Side-chain substitutions in a minibinder for L-dopachrome isomerase

The target is L-dopachrome isomerase from Acrobeloides nanus: MPFVVLTTNIPDNKLPSDLNQSITQFLAGLFNKPAPDFSVIVDAGKRFTIGGTSEPAVMLVIKSIGNYNETANIKYAKEISEFVQKNVGVGNDRCVIHFFPFETSEVSRFGTTIQEYRKNKK

The starting design is an 88-residue minibinder: HPRSPADIELARQLEKQLDKIEELVERAREQGAGEFKEDLKIVLEQLESIEDPVGIMAPRGQISEAEAKQFRRSIERAIEQAKRLLSQ

Folding the sequences together gives this model.
Amino acid sequence: MPFVVLTTNIPDNKLPSDLNQSITQFLAGLFNKPAPDFSVIVDAGKRFTIGGTSEPAVMLVIKSIGNYNETANIKYAKEISEFVQKNVGVGNDRCVIHFFPFETSEVSRFGTTIQEYRKNKK
Amino acid sequence: HPRSPADIELARQLEKQLDKIEELVERAREQGAGEFKEDLKIVLEQLESIEDPVGIMAPRGQISEAEAKQFRRSIERAIEQAKRLLSQ
Repeated sequence: MPFVVLTTNIPDNKLPSDLNQSITQFLAGLFNKPAPDFSVIVDAGKRFTIGGTSEPAVMLVIKSIGNYNETANIKYAKEISEFVQKNVGVGNDRCVIHFFPFETSEVSRFGTTIQEYRKNKK
Repeated sequence: HPRSPADIELARQLEKQLDKIEELVERAREQGAGEFKEDLKIVLEQLESIEDPVGIMAPRGQISEAEAKQFRRSIERAIEQAKRLLSQ
């Protein structure tokens, strides 16, 4: 159940109107996980600086189960940064990404943990 | 009820996602699992992630029972193969 927060100082009206959907489809392809499992917040117009400047910047927090490791994250960092540059206009030097790995016992949906949900589904 | 275009497209995306997994598992089988060990662990999570929406969509009629049955069979087979390769 990936959870994504994109934070930016770019005003909402200057961002693509379909950004939540494009983030969902892009990450669903990159992580090879179903699009309906994604939750995406675009948190625009924030008082946000990188390197002490207010030039356009993006921070992504991407919480996900079971697909992060040292090698995979290198690929993810490259491709996500390229996506942000293309779709948001922010270069990789001002795009910070936090990969947060979670266990199935640490994520809840349907009133239970993903761990319990998967046990009972089987 | 006719399925929405979004439901049809979602089923197609799940099929493509499963195809990518099956290709990786086959490569790991042919070339030896050792080089693919971390990839196979990710694949097991991806298979569970694909199965989760199948369990939601089928009772709601968003995919047919025949499609759900086929997805479940393919996912179970792929899980078994990936686990077998990881245990080598």

All structures and binding outcomes described here are computational estimates, and none has been measured.

The first design carries I42H, and its predicted affinity is much lower than that of the start. I42, in the binder's second helix, rests against target N67. Histidine is more polar and differently shaped, which may spoil that fit, but the variant cannot be placed reliably on the target. The starting sequence remains the working design.

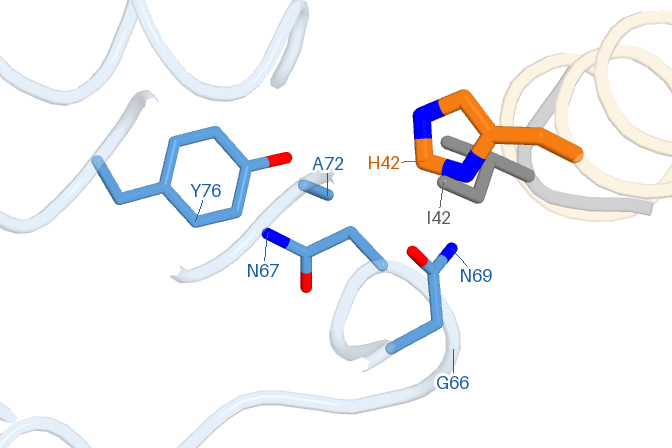
I42H near target N67 and N69, with the old side chain gray, the new one orange and target residues blue. These views use one predicted model apiece and draw its polar contacts as dashes; some don't hold up in repeat predictions, and the text doesn't count them.

With K20R and E51D together, computed binding goes down sharply. Binder K20, in the first helix, grazes target G29 and N32, while E51 lies against target K121 and forms a backbone hydrogen bond with it. Both mutations preserve charge, suggesting a problem of size or shape, but the modelled complex is too uncertain to implicate either.

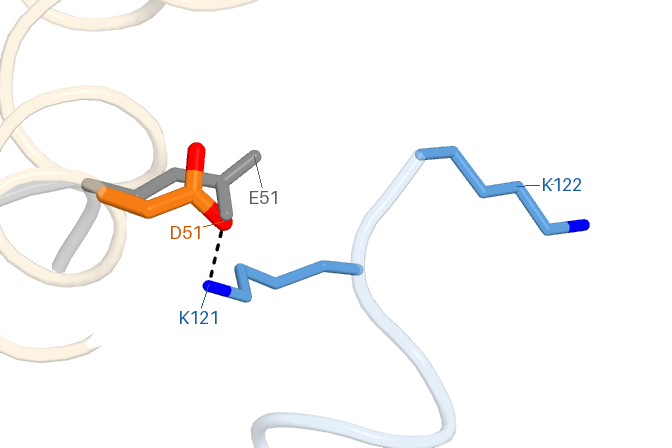
E51D beside target K121 and K122.

K20E alone comes out far behind in the prediction. It reverses the charge next to target G29 and N32 and leaves no dependable binding geometry. The lysine's light contacts do not explain so large a loss.

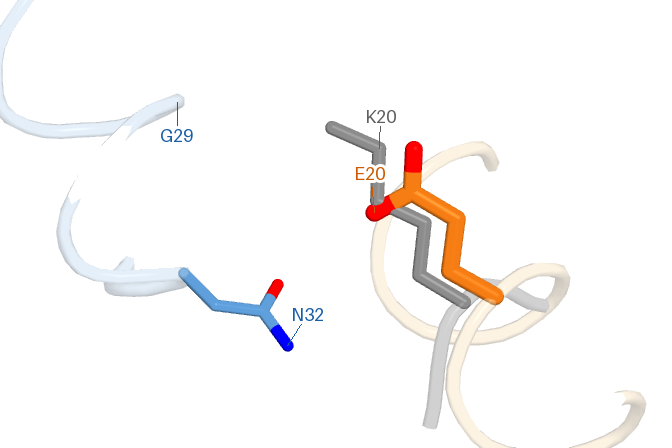
K20E with target G29 and N32.

For E48K, predicted binding is much weaker. The binder's glutamate leans on target R118 and forms a salt bridge with K122. The new contacts are uncertain, but lysine would replace that attraction with likely repulsion.

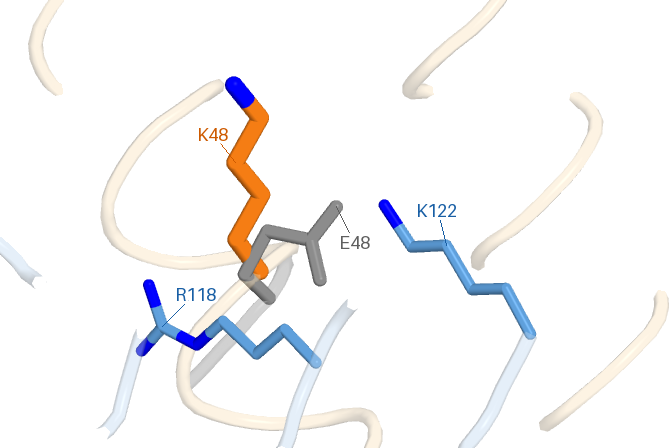
E48K overlaid on the earlier design's pose, near target R118 and K122.

Pairing E45D with E48I also makes predicted affinity much lower. Binder E45 forms salt bridges with target K33 and R118 and sits against I65 and G66. Aspartate may be too short to do the same, and isoleucine cannot keep the salt bridge of E48. Either could account for the loss, and no trustworthy complex emerges.

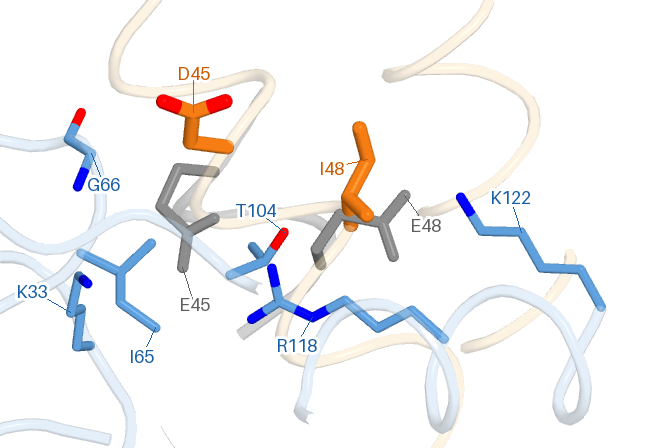
E45D and E48I superimposed on the earlier pose, with target K33, I65, R118 and K122.

The design combining K20T and K41M falls far behind in the prediction. Both mutations remove a positive charge at the margin of the interface, where binder K41 only brushes target G66. The variant's placement is unresolved, and the slight original contacts offer little explanation.

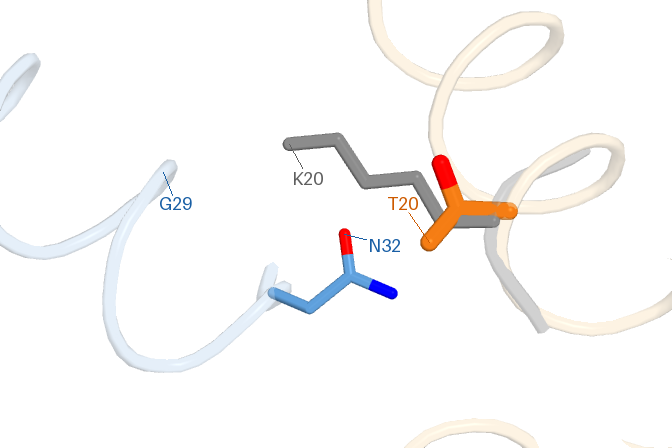
K20T laid onto the earlier pose beside target G29 and N32.

Computed binding goes down steeply with Q17S. In the binder's first helix, Q17 lies against target N32, makes a backbone hydrogen bond with it and also hydrogen-bonds to the backbone of K33. Serine is probably too short to span this loop, although its contacts cannot be established.

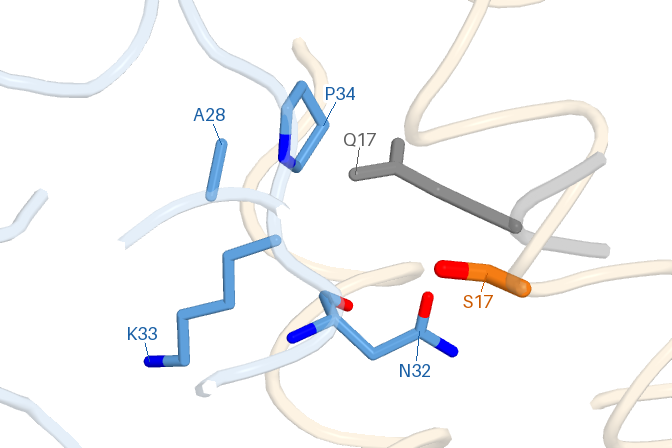
Q17S in the earlier design's pose, with target A28, N32, K33 and P34.

Q13R and E38D together give much weaker predicted binding. Binder Q13 hydrogen-bonds to target Q25, whereas E38 scarcely reaches target N69. A longer, charged arginine could disrupt that bond, but the complex is poorly defined and the two effects cannot be separated.

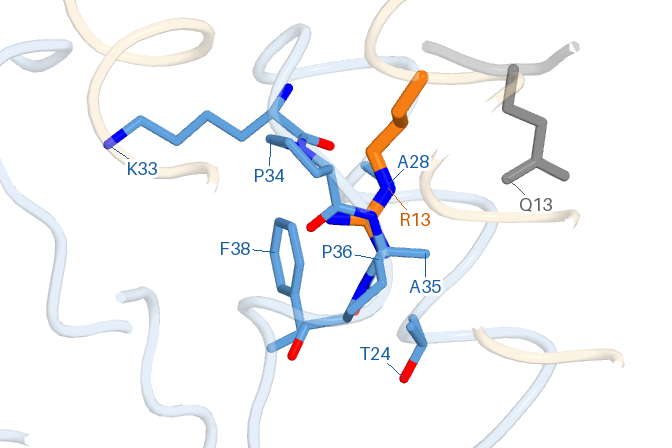
Q13R overlaid on the earlier pose, near target A28, K33, P34 and P36.

With I42F, predicted affinity is far lower. Phenylalanine keeps the position hydrophobic, yet like histidine it yields no convincing complex. Since both rings fare badly, the surface at target N67 may suit a compact aliphatic side chain.

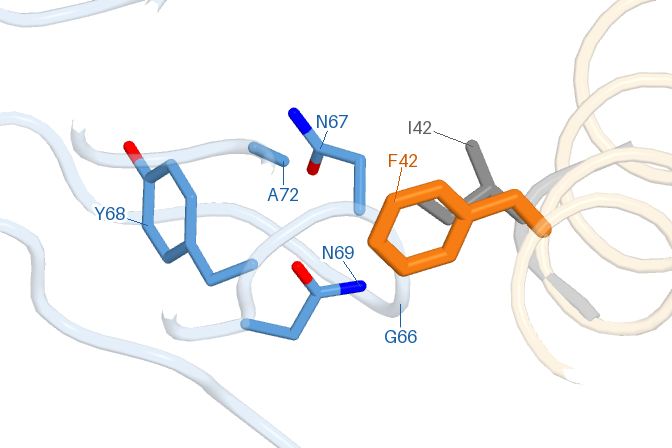
I42F beside target G66, N67, Y68 and N69.

E45L leaves the design far behind in the prediction, without a settled binding position. Leucine could in principle cover target I65 and G66, but it cannot pair with K33 or R118. Together with the earlier design containing E45D, this suggests that both charge and reach matter.

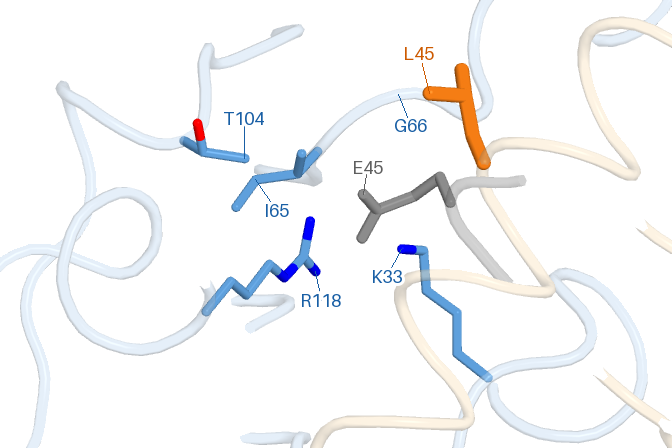
E45L among target K33, I65, G66 and R118.

The next design carries I56F, and predicted binding is stronger. Both side chains meet target F110 from the binder's second helix, but the aromatic ring plausibly offers it a broader surface. Elsewhere, binder Q17 and S49 gain contact with target K33, and Q46 gains a hydrogen bond to target N32, so the benefit may extend beyond the ring. I56F enters the working design.

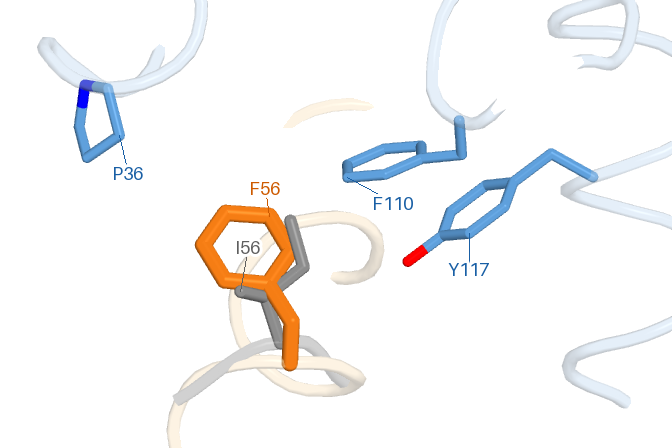
I56F with target P36, F110 and Y117.

When L10F and K20Y are added, computed binding goes down by a wide margin. In the working design, L10 rests on target P36 and K20 on target N32. The larger rings may crowd the first helix away, though there is no reliable structure to confirm this. Neither mutation is kept.

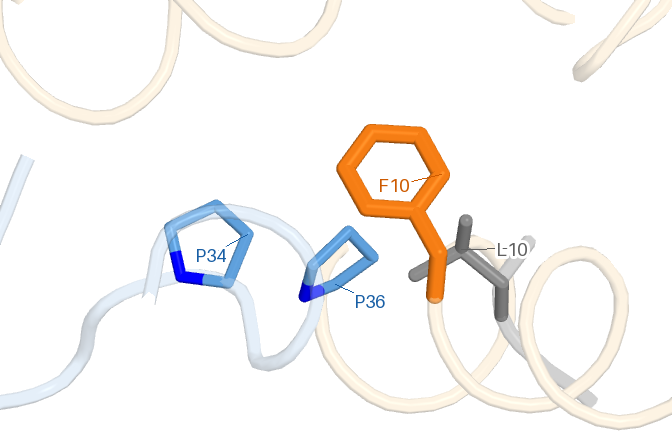
L10F near target P34 and P36.

V43A with P53L comes out ahead in the prediction. Binder P53 touches target P34, while leucine reaches both P34 and P36, plausibly covering more of their nonpolar surface. Binder D52 also loses its unfavorable proximity to target D37, although the E45 salt bridge and S49 contact with target K33 disappear. Position 43 has no persistent target contact before or after, so P53L is the likelier contributor, but it is not tested alone. Both mutations join the working design.

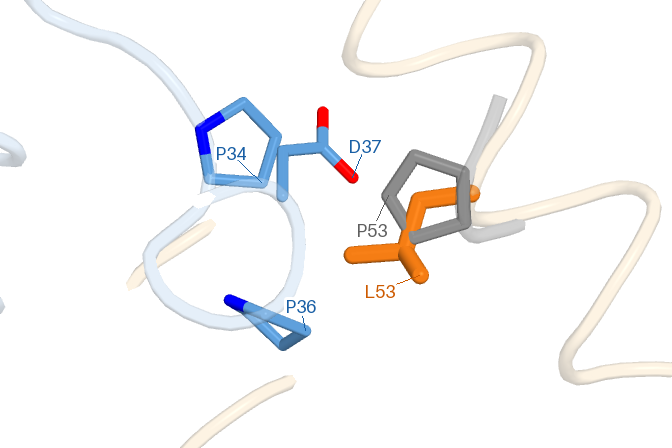
P53L beside target P34, P36 and D37.

G55H leaves predicted affinity essentially unchanged. The binder's glycine only skims target Y117, whereas histidine lies against Y117 and K121. The added contact may be offset by the cost of partly burying a polar ring, and the working design retains glycine.

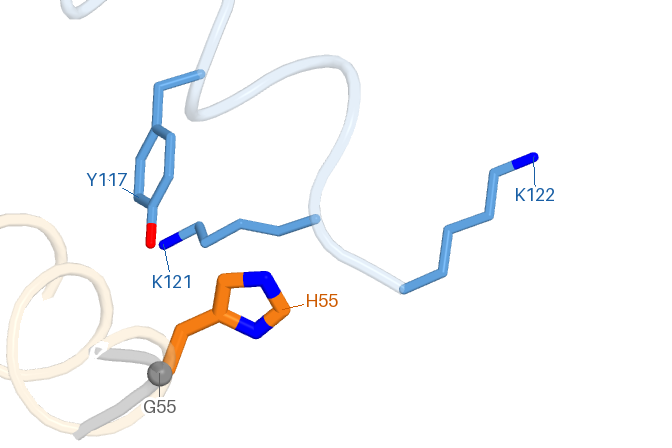
G55H with target Y117, K121 and K122.

With L18V and E51D, computed binding stays about level. Binder position 18 makes no lasting target contact in either form. D51 loses the glutamate's packing against target K121 but keeps the salt bridge, so charge may be sufficient here. This points toward K20R as the cause of the earlier paired loss, although the background sequence differs. Neither mutation is carried forward.

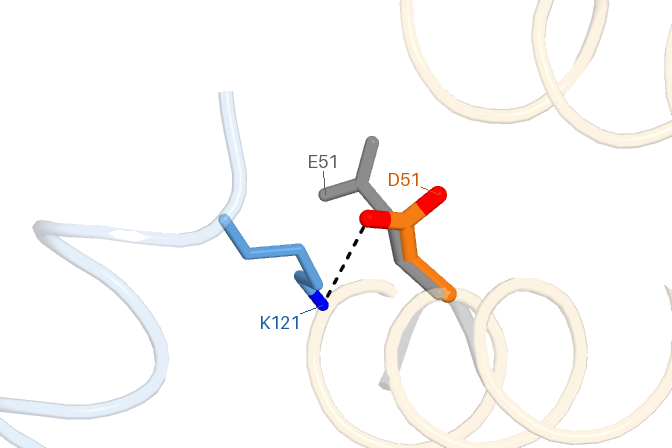
E51D next to target K121.

Combining G55H with R77A roughly ties with the working design in the prediction. Histidine again meets target Y117 and K121, while position 77, in the binder's third helix, has no sustained target contact as arginine or alanine. The result matches G55H alone, and the pair is not adopted.

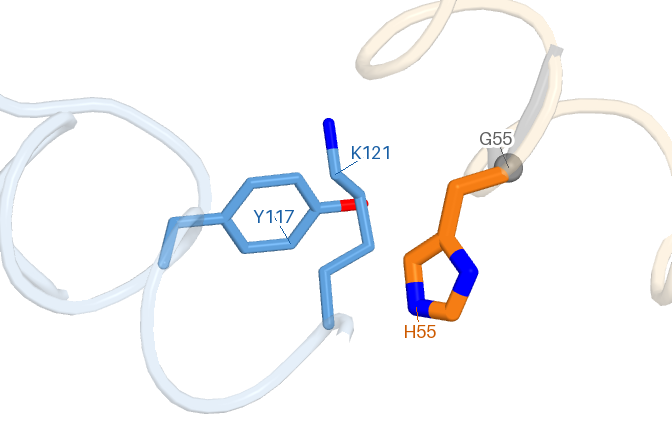
G55H beside target Y117 and K121.

Predicted binding is about the same with R3P. This binder loop position does not consistently engage the target with either side chain, which probably explains the indifference. The working design keeps arginine.

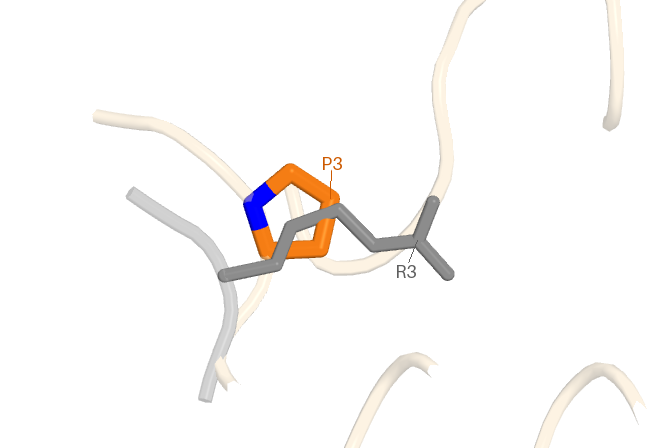
R3P, with no target residue close enough to be drawn.

The best design overall carries V43A, P53L and I56F, and its predicted affinity is much higher than that of the start, with a confidently modelled interface. Its sequence is: HPRSPADIELARQLEKQLDKIEELVERAREQGAGEFKEDLKIALEQLESIEDLVGFMAPRGQISEAEAKQFRRSIERAIEQAKRLLSQ

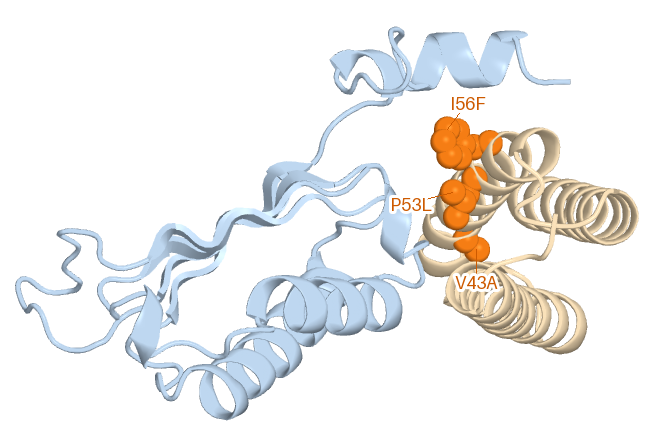
The final complex, with the target pale blue, the binder pale orange and side chains that differ from the start as orange spheres.

The predictions favor a binder that covers the target's nonpolar rings with hydrophobic side chains. This means phenylalanine at position 56 against target F110, and aliphatic residues at 10, 14, 50 and 53 over target P34 and P36, with L53 supported only in combination with A43. They also favor acidic residues at binder positions 45, 48, 51 and 52, facing target R118 and K121. Glutamate appears preferable at 45, whereas aspartate seems adequate at 51. Binder glutamines 17 and 46 supply hydrogen bonds to the target backbone around F31 to K33, and isoleucine at 42 fits against target N67.

The predictions argue against rings at binder position 42, serine at 17, loss of charge at 45 and a positive charge at 48. K20 is best retained, since every design replacing it has much weaker predicted binding, although only K20E isolates the position. Adding histidine at 55 or changing the noncontacting positions 3, 18 and 77 brings no computed advantage in the designs tested.